# Reading mutations in a minibinder against a C1q domain protein

The starting design is a 92-residue minibinder modelled against a C1q domain-containing protein from Flavobacteriales. All structures and binding effects here are computational estimates that experiments would have to confirm.

Target sequence, possibly one domain of the protein: MKQILFITLCLFSKSAAFAQVGINTSLPLASLQIDAKNSINPESGVGLGVPVIDQFPKENPTKDQHGMLIYLRNTQDTNAEGYYYWDGFENHWEYIVDFKSMGLDTSKTIVSGTQFTPNNMGGVPGVDSRIVPFSSINSLDPSFILSSGGLKVGKTSIYYLSFSGGVSKSADNFVYSYKTEILINGISNSNLTSTNSAPGGAQNGRSATFYIASIISLQKDDVITIKTTKTAGQSSIISVDTPYTLTLINMN

Starting binder: SSDNERAMERAARNPRALGVYLQYLADLAQFSPDPDARRQALEDLGALARRVLEVERPASRRRSLSEIKSVGRRRMGVTVHVRDGEVTIEEH

A model of the two together, with the target as the first chain:
Amino acid sequence: MKQILFITLCLFSKSAAFAQVGINTSLPLASLQIDAKNSINPESGVGLGVPVIDQFPKENPTKDQHGMLIYLRNTQDTNAEGYYYWDGFENHWEYIVDFKSMGLDTSKTIVSGTQFTPNNMGGVPGVDSRIVPFSSINSLDPSFILSSGGLKVGKTSIYYLSFSGGVSKSADNFVYSYKTEILINGISNSNLTSTNSAPGGAQNGRSATFYIASIISLQKDDVITIKTTKTAGQSSIISVDTPYTLTLINMN
Amino acid sequence: SSDNERAMERAARNPRALGVYLQYLADLAQFSPDPDARRQALEDLGALARRVLEVERPASRRRSLSEIKSVGRRRMGVTVHVRDGEVTIEEH
């Protein structure tokens, strides 16, 4: 009887030696299973932390480490931040793509305004200018700050920068022309300019549009402002009365 | 070396940069008031596609140029050809 009980206990012990690890589960269905204690109201510590690294190892992993998982906290401009696994057959780190990694929504900063009058009172072509006012910012990164009509860049990176909108003009027989410039720290660049005209005519609501788009390297604390300058025309009442936006999308 | 060249190289290797650069080129092609900028954006789309396909091309596979299939898009005065890991753009 004692020998049968001992053999039975050894058989149960042998079953328990599957080397499975259950965290918050007594019935793991994998070598490692981590359950939430409360899936409806989870604690902030619910999850698996993987190694977080700032660059890939200088020495490549071996083929036997195929599928090894890391998180790259990207400070380099050549690799995306995110989860990678080691592809031991192709000898490279393979990026695991999600919606954030596609760079479409979470790295975007949008600065907008709804109304602006460039110059409606005659002024001197080439001299009369205004800074475009912005009143709102939408950014998931709080280091991007709108202040005094300028966007302060929160991170050094390469960006897709765009500015778009339109102006409308009261009916008269005069053409009004203006130049729109995106300034980086107050400095103009020919790749960041657009020249536009609002045509003459007897109909109210005549308009012109402006569109500037560029790929540009920016540094943390760079300040982006928009300047409009009258280039031609007589006195007219002109307003920017459509929504206008400055968009900055991080390519990291 | 321009920021555009650096951005294109990143787009060929980085899915996040690829998405952003594609949006930039698509926006230029659709919304730029400058016809030369629109045409250049389409050429840059072709160049980007070629670099992406070249990077992902299996080293062990060889393809004959005679097996290239032409895929045309004519709506914007441009035909895009995709051939055996290569993309070319033809303007009309």

The binder lays its first two helices across the target's strands and neighboring loops. Helix 1 reaches target Ser217 and Asn252, while helix 2 runs from target Met102, past Met251 and Tyr160, to Tyr211. All mutations are in the binder, and each mutant is built on and compared with the running best, initially the starting design.

## 1. Positions 4, 27 and 31

Problem: What do p.Asn4Glu in helix 1 and p.Asp27Phe and p.Phe31Leu in helix 2 do together?

Solution: They are predicted to weaken binding, and the mutant has no reliable placement. Phenylalanine cannot make Asp27's hydrogen bond to target Tyr160, leucine offers target Tyr211 less surface than Phe31 did, and Glu4 brings charge near target Ile215. Any of these could contribute.

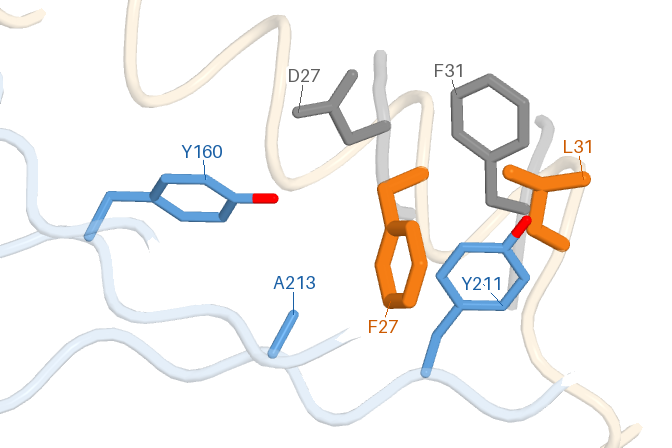
Mutations p.Asp27Phe and p.Phe31Leu with target Tyr160, Tyr211 and Ala213, showing old side chains in gray, new ones in orange and target residues in blue. The close-ups each come from a single predicted structure, whose polar contacts are dashed; the description keeps to bonds found in a majority of the models.

## 2. Positions 19, 20 and 54

Problem: How does the binder fare with p.Gly19Ala and p.Val20Ile in helix 2 and p.Glu54Ala in helix 3?

Solution: Predicted affinity is essentially unchanged, so the starting design stays. Ile20 meets the same target residues as valine (Tyr160, Ile249 and Met251), suggesting room for either branched hydrophobic side chain. Position 19 loses only a marginal touch, and position 54 has no steady contact either way.

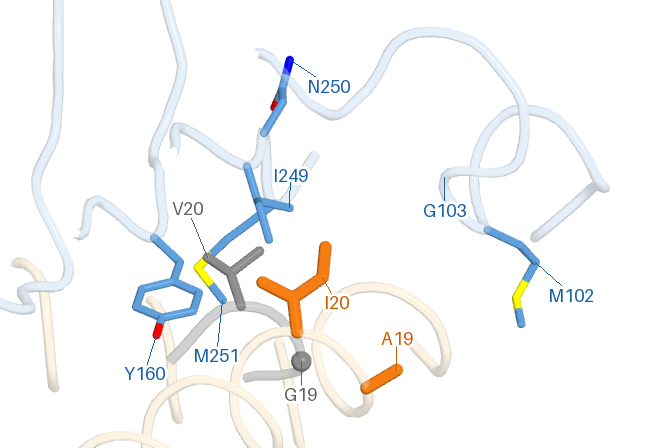
Mutations p.Val20Ile and p.Gly19Ala with target Met102, Tyr160, Ile249 and Met251.

## 3. Positions 16, 21 and 23

Problem: What follows from p.Arg16Leu, p.Tyr21Phe and p.Gln23Ala, all in helix 2?

Solution: Predicted affinity falls, and the docking becomes uncertain. Leucine cannot reproduce Arg16's side-chain hydrogen bonding around target Ser107 and Asn252. Position 21, against target Ile215 and Met251, loses its hydroxyl, and alanine shortens position 23 beside target Tyr160. Their effects cannot be separated.

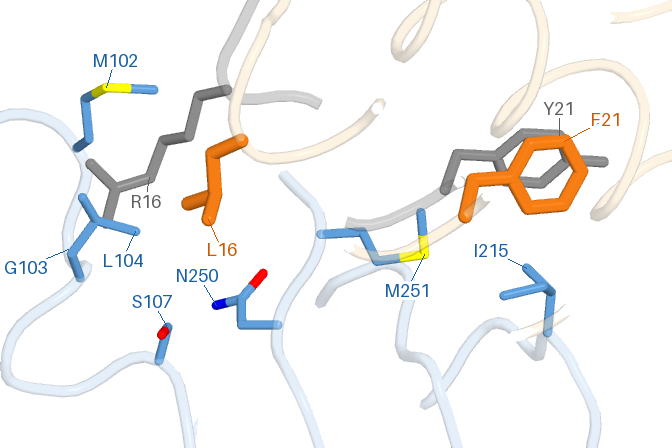
Mutations p.Arg16Leu and p.Tyr21Phe with target Met102, Ser107, Ile215 and Met251.

## 4. Positions 14, 16 and 31

Problem: What happens with p.Asn14His in the first loop, plus p.Arg16Gln and p.Phe31Met?

Solution: This mutant is predicted to weaken binding and finds no convincing fit. Asn14 lay against target Ala80, Arg16 spanned target Ser101 to Asn252, and Phe31 rested on target Tyr211. Histidine's bulk, glutamine's shorter reach or the missing ring could each matter.

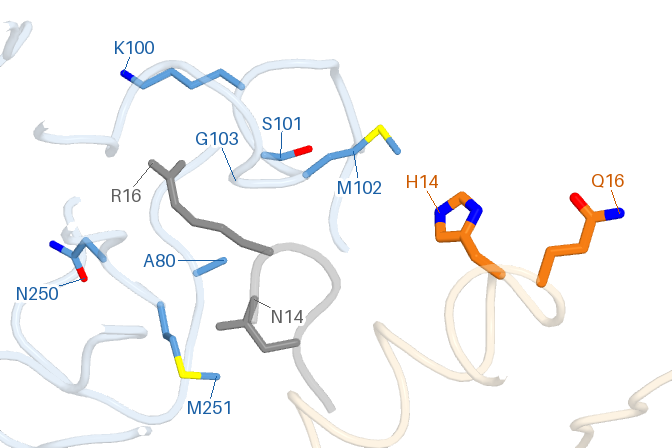
Mutations p.Arg16Gln and p.Asn14His, overlaid on the earlier pose, with target Ala80, Ser101 and Met102.

## 5. Positions 17, 24, 27 and 32

Problem: What is the effect of p.Ala17Phe, p.Tyr24His and p.Asp27Asn in helix 2, with p.Ser32Lys just beyond it?

Solution: Predicted affinity drops, with no dependable model of the complex. Phe17 may crowd target Met251, and the smaller, more polar His24 may poorly cover target Tyr160 and Ala213 through Ile215. Asn27 removes a charge beside target Tyr160, while Lys32 adds one near target Tyr211.

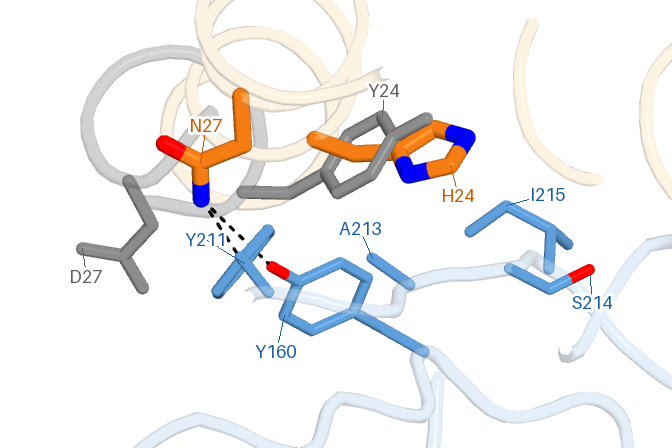
Mutations p.Tyr24His and p.Asp27Asn with target Tyr160, Ala213 and Ile215.

## 6. Positions 62, 67 and 69

Problem: How do p.Arg62Gln, p.Glu67Tyr and p.Lys69Arg in helix 4 affect the design?

Solution: They are predicted to strengthen binding greatly, and this mutant becomes the running best. None of these positions touches the target steadily before or after. The binder shifts, losing the packing of Pro15 on target Val97 and Ala17 on target Met251. The contacts do not explain the gain, which may be indirect.

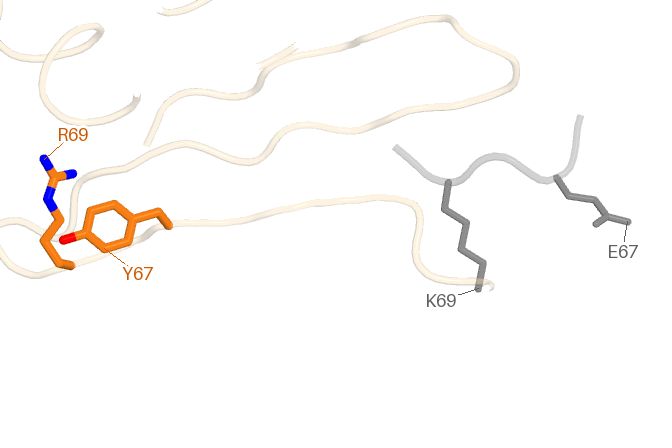
Mutations p.Glu67Tyr and p.Lys69Arg, with the old binder overlaid on the new pose and no target residue close enough to draw.

## 7. Positions 3, 17 and 21

Problem: What comes of p.Asp3Asn in helix 1 with p.Ala17Glu and p.Tyr21Trp?

Solution: Predicted affinity falls sharply, and the binder's position is unresolved. Asp3 was hydrogen bonded to target Ser217, which asparagine could in principle still do. Charged Glu17 beside target Met251 and bulky Trp21 against target Ile215 and Met251 are plausible causes, though neither is isolated.

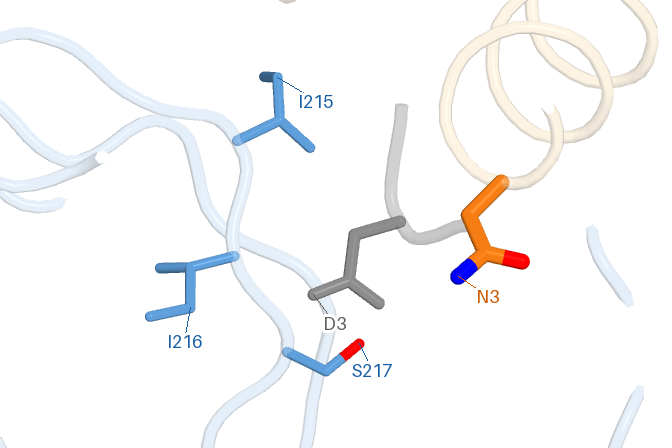
Mutation p.Asp3Asn, overlaid on the earlier pose, with target Ile215, Ile216 and Ser217.

## 8. Position 10

Problem: What does p.Arg10Glu in helix 1 do alone?

Solution: It is predicted to weaken binding. Arg10 was hydrogen bonded to target Asn252 and the Asp77 backbone, and packed against target Ile158. Glu10 only grazes Asn252, although binder Ala17 regains its packing on target Met251. Negative charge may be unwelcome near Asp77 and the end of the target chain.

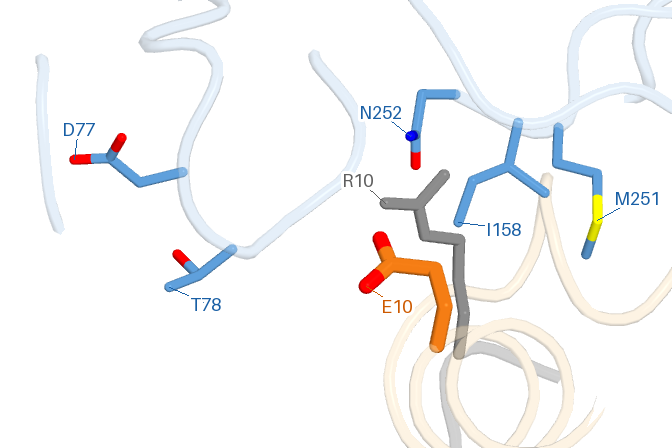
Mutation p.Arg10Glu with target Asp77, Ile158 and Asn252.

## 9. Position 4

Problem: How does p.Asn4Tyr in helix 1 fare?

Solution: Predicted affinity falls steeply, and no trustworthy pose emerges. Asn4 only brushed target Ile215, so lost contact explains little. A large ring may not fit here, or may disturb the start of the helix.

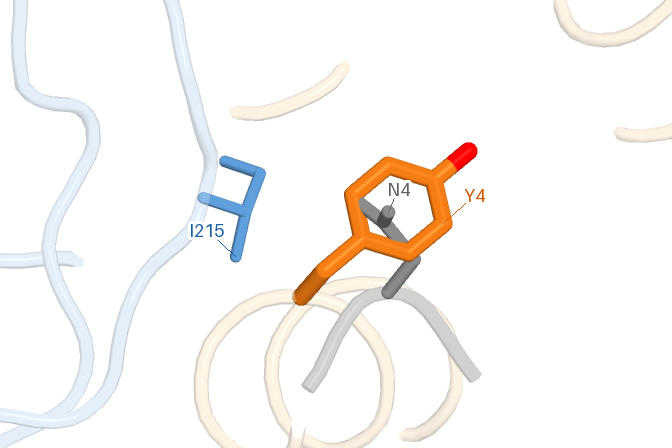
Mutation p.Asn4Tyr, overlaid on the earlier pose, with target Ile215.

## 10. Position 10

Problem: What does p.Arg10Leu do alone?

Solution: Predicted affinity rises, giving a new running best. Leu10 gives up arginine's hydrogen bonds and lightly touches target Ile158 and Asn252. Binder Ala17 again packs on target Met251, but it also did with Glu10, so that cannot be the whole explanation. An uncharged, helix-friendly side chain probably suits this partly hydrophobic spot better than either charge.

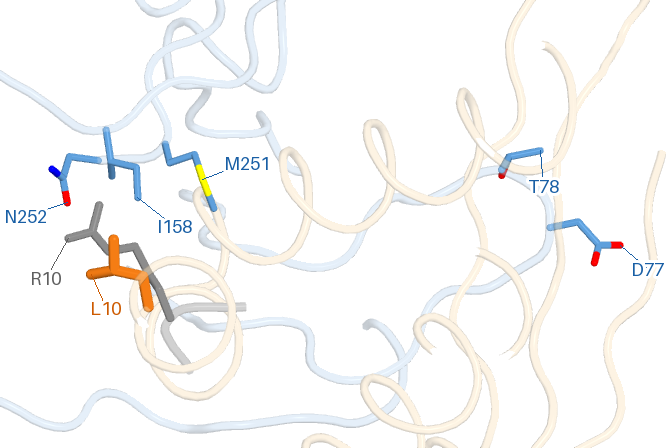
Mutation p.Arg10Leu with target Asp77, Ile158, Met251 and Asn252.

## 11. Position 17

Problem: What is the result of p.Ala17Thr in helix 2?

Solution: The mutation is predicted to weaken binding. Like alanine, threonine packs on target Met251 and hydrogen bonds to its backbone, though the bond is no longer backbone to backbone. The extra bulk or hydroxyl may sit awkwardly at such close range.

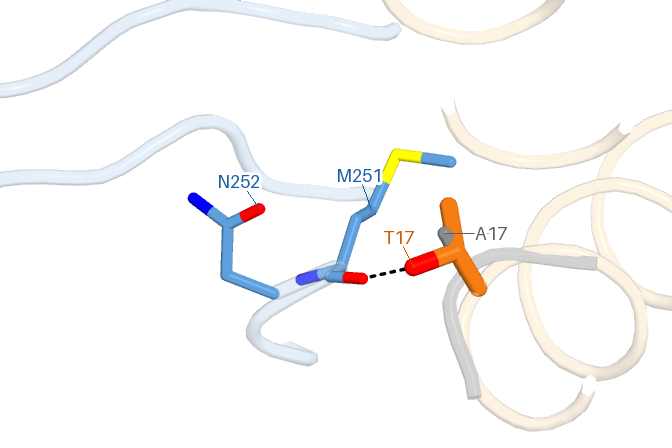
Mutation p.Ala17Thr with target Met251 and Asn252.

## 12. Positions 8, 16, 23 and 64

Problem: What do p.Met8Ile in helix 1, p.Arg16His and p.Gln23Leu in helix 2, and p.Ser64Ala in helix 4 do together?

Solution: They are predicted to strengthen binding, and all four carry forward in the running best. Where Arg16 held target Asn252, His16 hydrogen bonds to the backbones of target Asp105 and Asn250 and packs against Asp105, Lys108 and Met251. Leu23 keeps the contact with target Tyr160, now through a nonpolar side chain. Positions 8 and 64 make no steady contact.

The binder also shifts, and helix 4 engages: Ala59 meets target Asn79, while Gln62 hydrogen bonds to target Asn79 and Tyr84. This wider interface may explain the gain, but no single mutation can be credited.

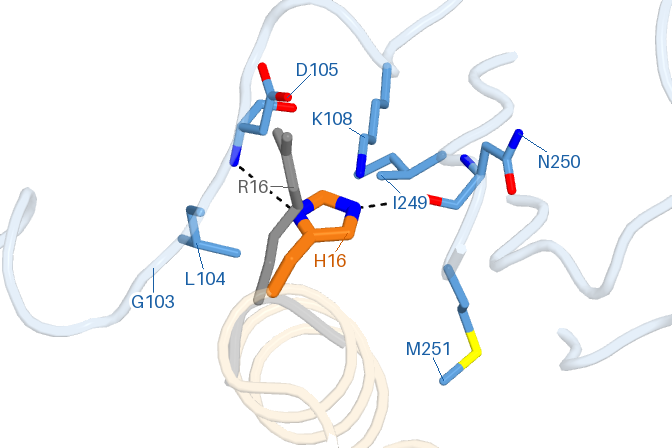
Mutation p.Arg16His, with the old binder overlaid on the new pose, beside target Asp105, Lys108, Asn250 and Met251.

## 13. Positions 3, 16, 17 and 62

Problem: What follows from p.Asp3Ser, p.His16Met, p.Ala17Ser and p.Gln62Trp?

Solution: Predicted affinity falls. Ser3 keeps just a hydrogen bond to target Ser217. Met16 trades histidine's hydrogen bonds for packing on target Met102 and Gly103, and Trp62 loses glutamine's hold on target Asn79, Ala80 and Tyr84. These losses probably outweigh any benefit from Ser17's bond to the target Met251 backbone.

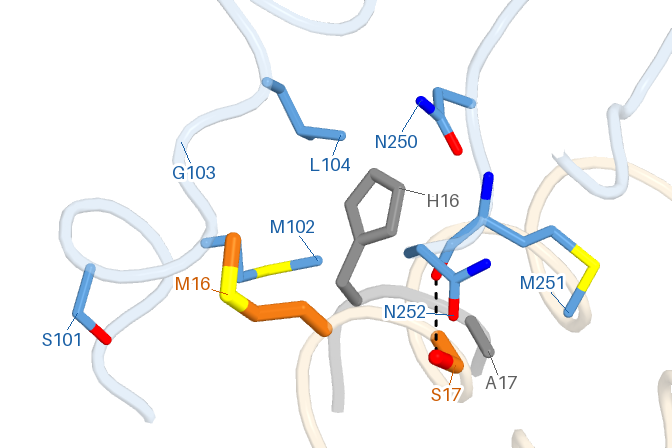
Mutations p.His16Met and p.Ala17Ser with target Met102, Gly103, Asn250 and Met251.

## 14. Positions 3, 15 and 17

Problem: How does the binder respond to p.Asp3Leu, with p.Pro15Asn and p.Ala17Pro at the start of helix 2?

Solution: Predicted affinity holds about level, and the running best stays. Leu3 replaces hydrogen bonds to target Ser217 with wider packing that includes target Ile158 and Ile215, perhaps an even trade. Asn15 rests on target Met102, and compact Pro17 keeps the contact with target Met251.

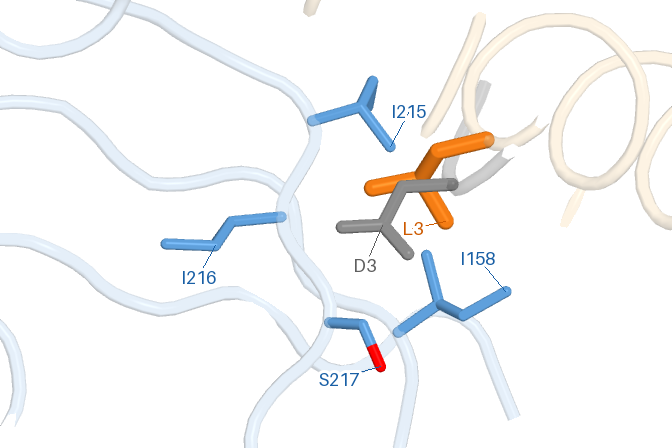
Mutation p.Asp3Leu with target Ile158, Ile215, Ile216 and Ser217.

## 15. Positions 24, 59 and 66

Problem: What is the effect of p.Tyr24Phe in helix 2 with p.Ala59Ser and p.Ser66Ala in helix 4?

Solution: Little changes in predicted affinity, so these mutations are not kept. Phe24 covers the same target residues as tyrosine, suggesting that the ring matters more than the hydroxyl. Ser59 gains a hydrogen bond to target Asp77 while Ala66 loses one to target Glu94, and the two may cancel.

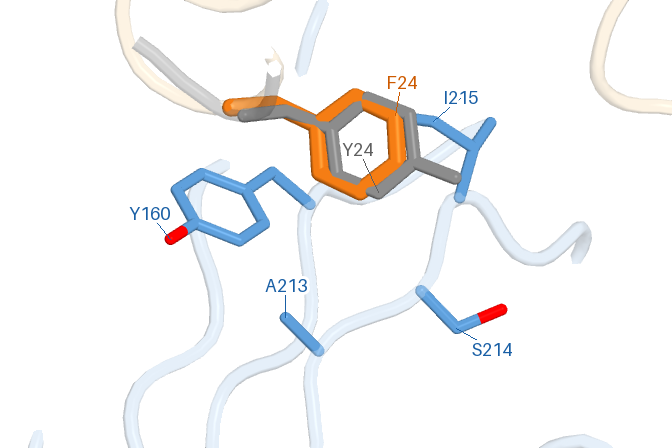
Mutation p.Tyr24Phe with target Tyr160, Ala213, Ser214 and Ile215.

## The final design

Mutant 12 is the best overall, with a confidently modelled interface and far higher predicted affinity than the start. It carries p.Met8Ile, p.Arg10Leu, p.Arg16His, p.Gln23Leu, p.Arg62Gln, p.Ser64Ala, p.Glu67Tyr and p.Lys69Arg. In its pose, Leu10 packs on target Met251, Tyr67 packs on target Met102, and Arg69 forms a salt bridge with target Glu94.

Final binder: SSDNERAIELAARNPHALGVYLLYLADLAQFSPDPDARRQALEDLGALARRVLEVERPASRQRALSYIRSVGRRRMGVTVHVRDGEVTIEEH

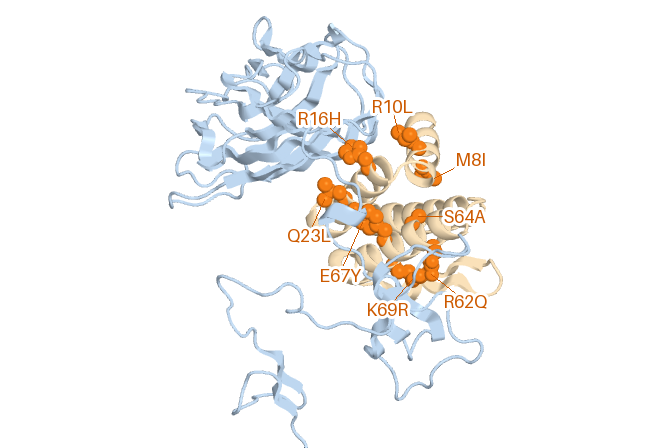
The final complex, with the target in pale blue, the binder in pale orange and side chains that differ from the start as orange spheres.

## What this target wants

The predictions favor mostly nonpolar cover for target Tyr160, Ile215, Ile249 and Met251: leucine at binder position 10, compact alanine or proline at 17, valine or isoleucine at 20, and tyrosine or phenylalanine at 24. The best design also has Tyr21, Leu23, Asp27 and Phe31 along this face, though none was changed alone.

Around that core, the models favor hydrogen bonding from His16 to the target backbone and from Gln62 to target Asn79 and Tyr84, with Tyr67 and Arg69 extending the helix 4 contact. Position 3 appears to accept aspartate or leucine.

The clearest things to avoid, by prediction, are tyrosine at 4, glutamate at 10 and threonine at 17. Larger or charged residues at 17 are also suspect, but were tried only alongside other mutations.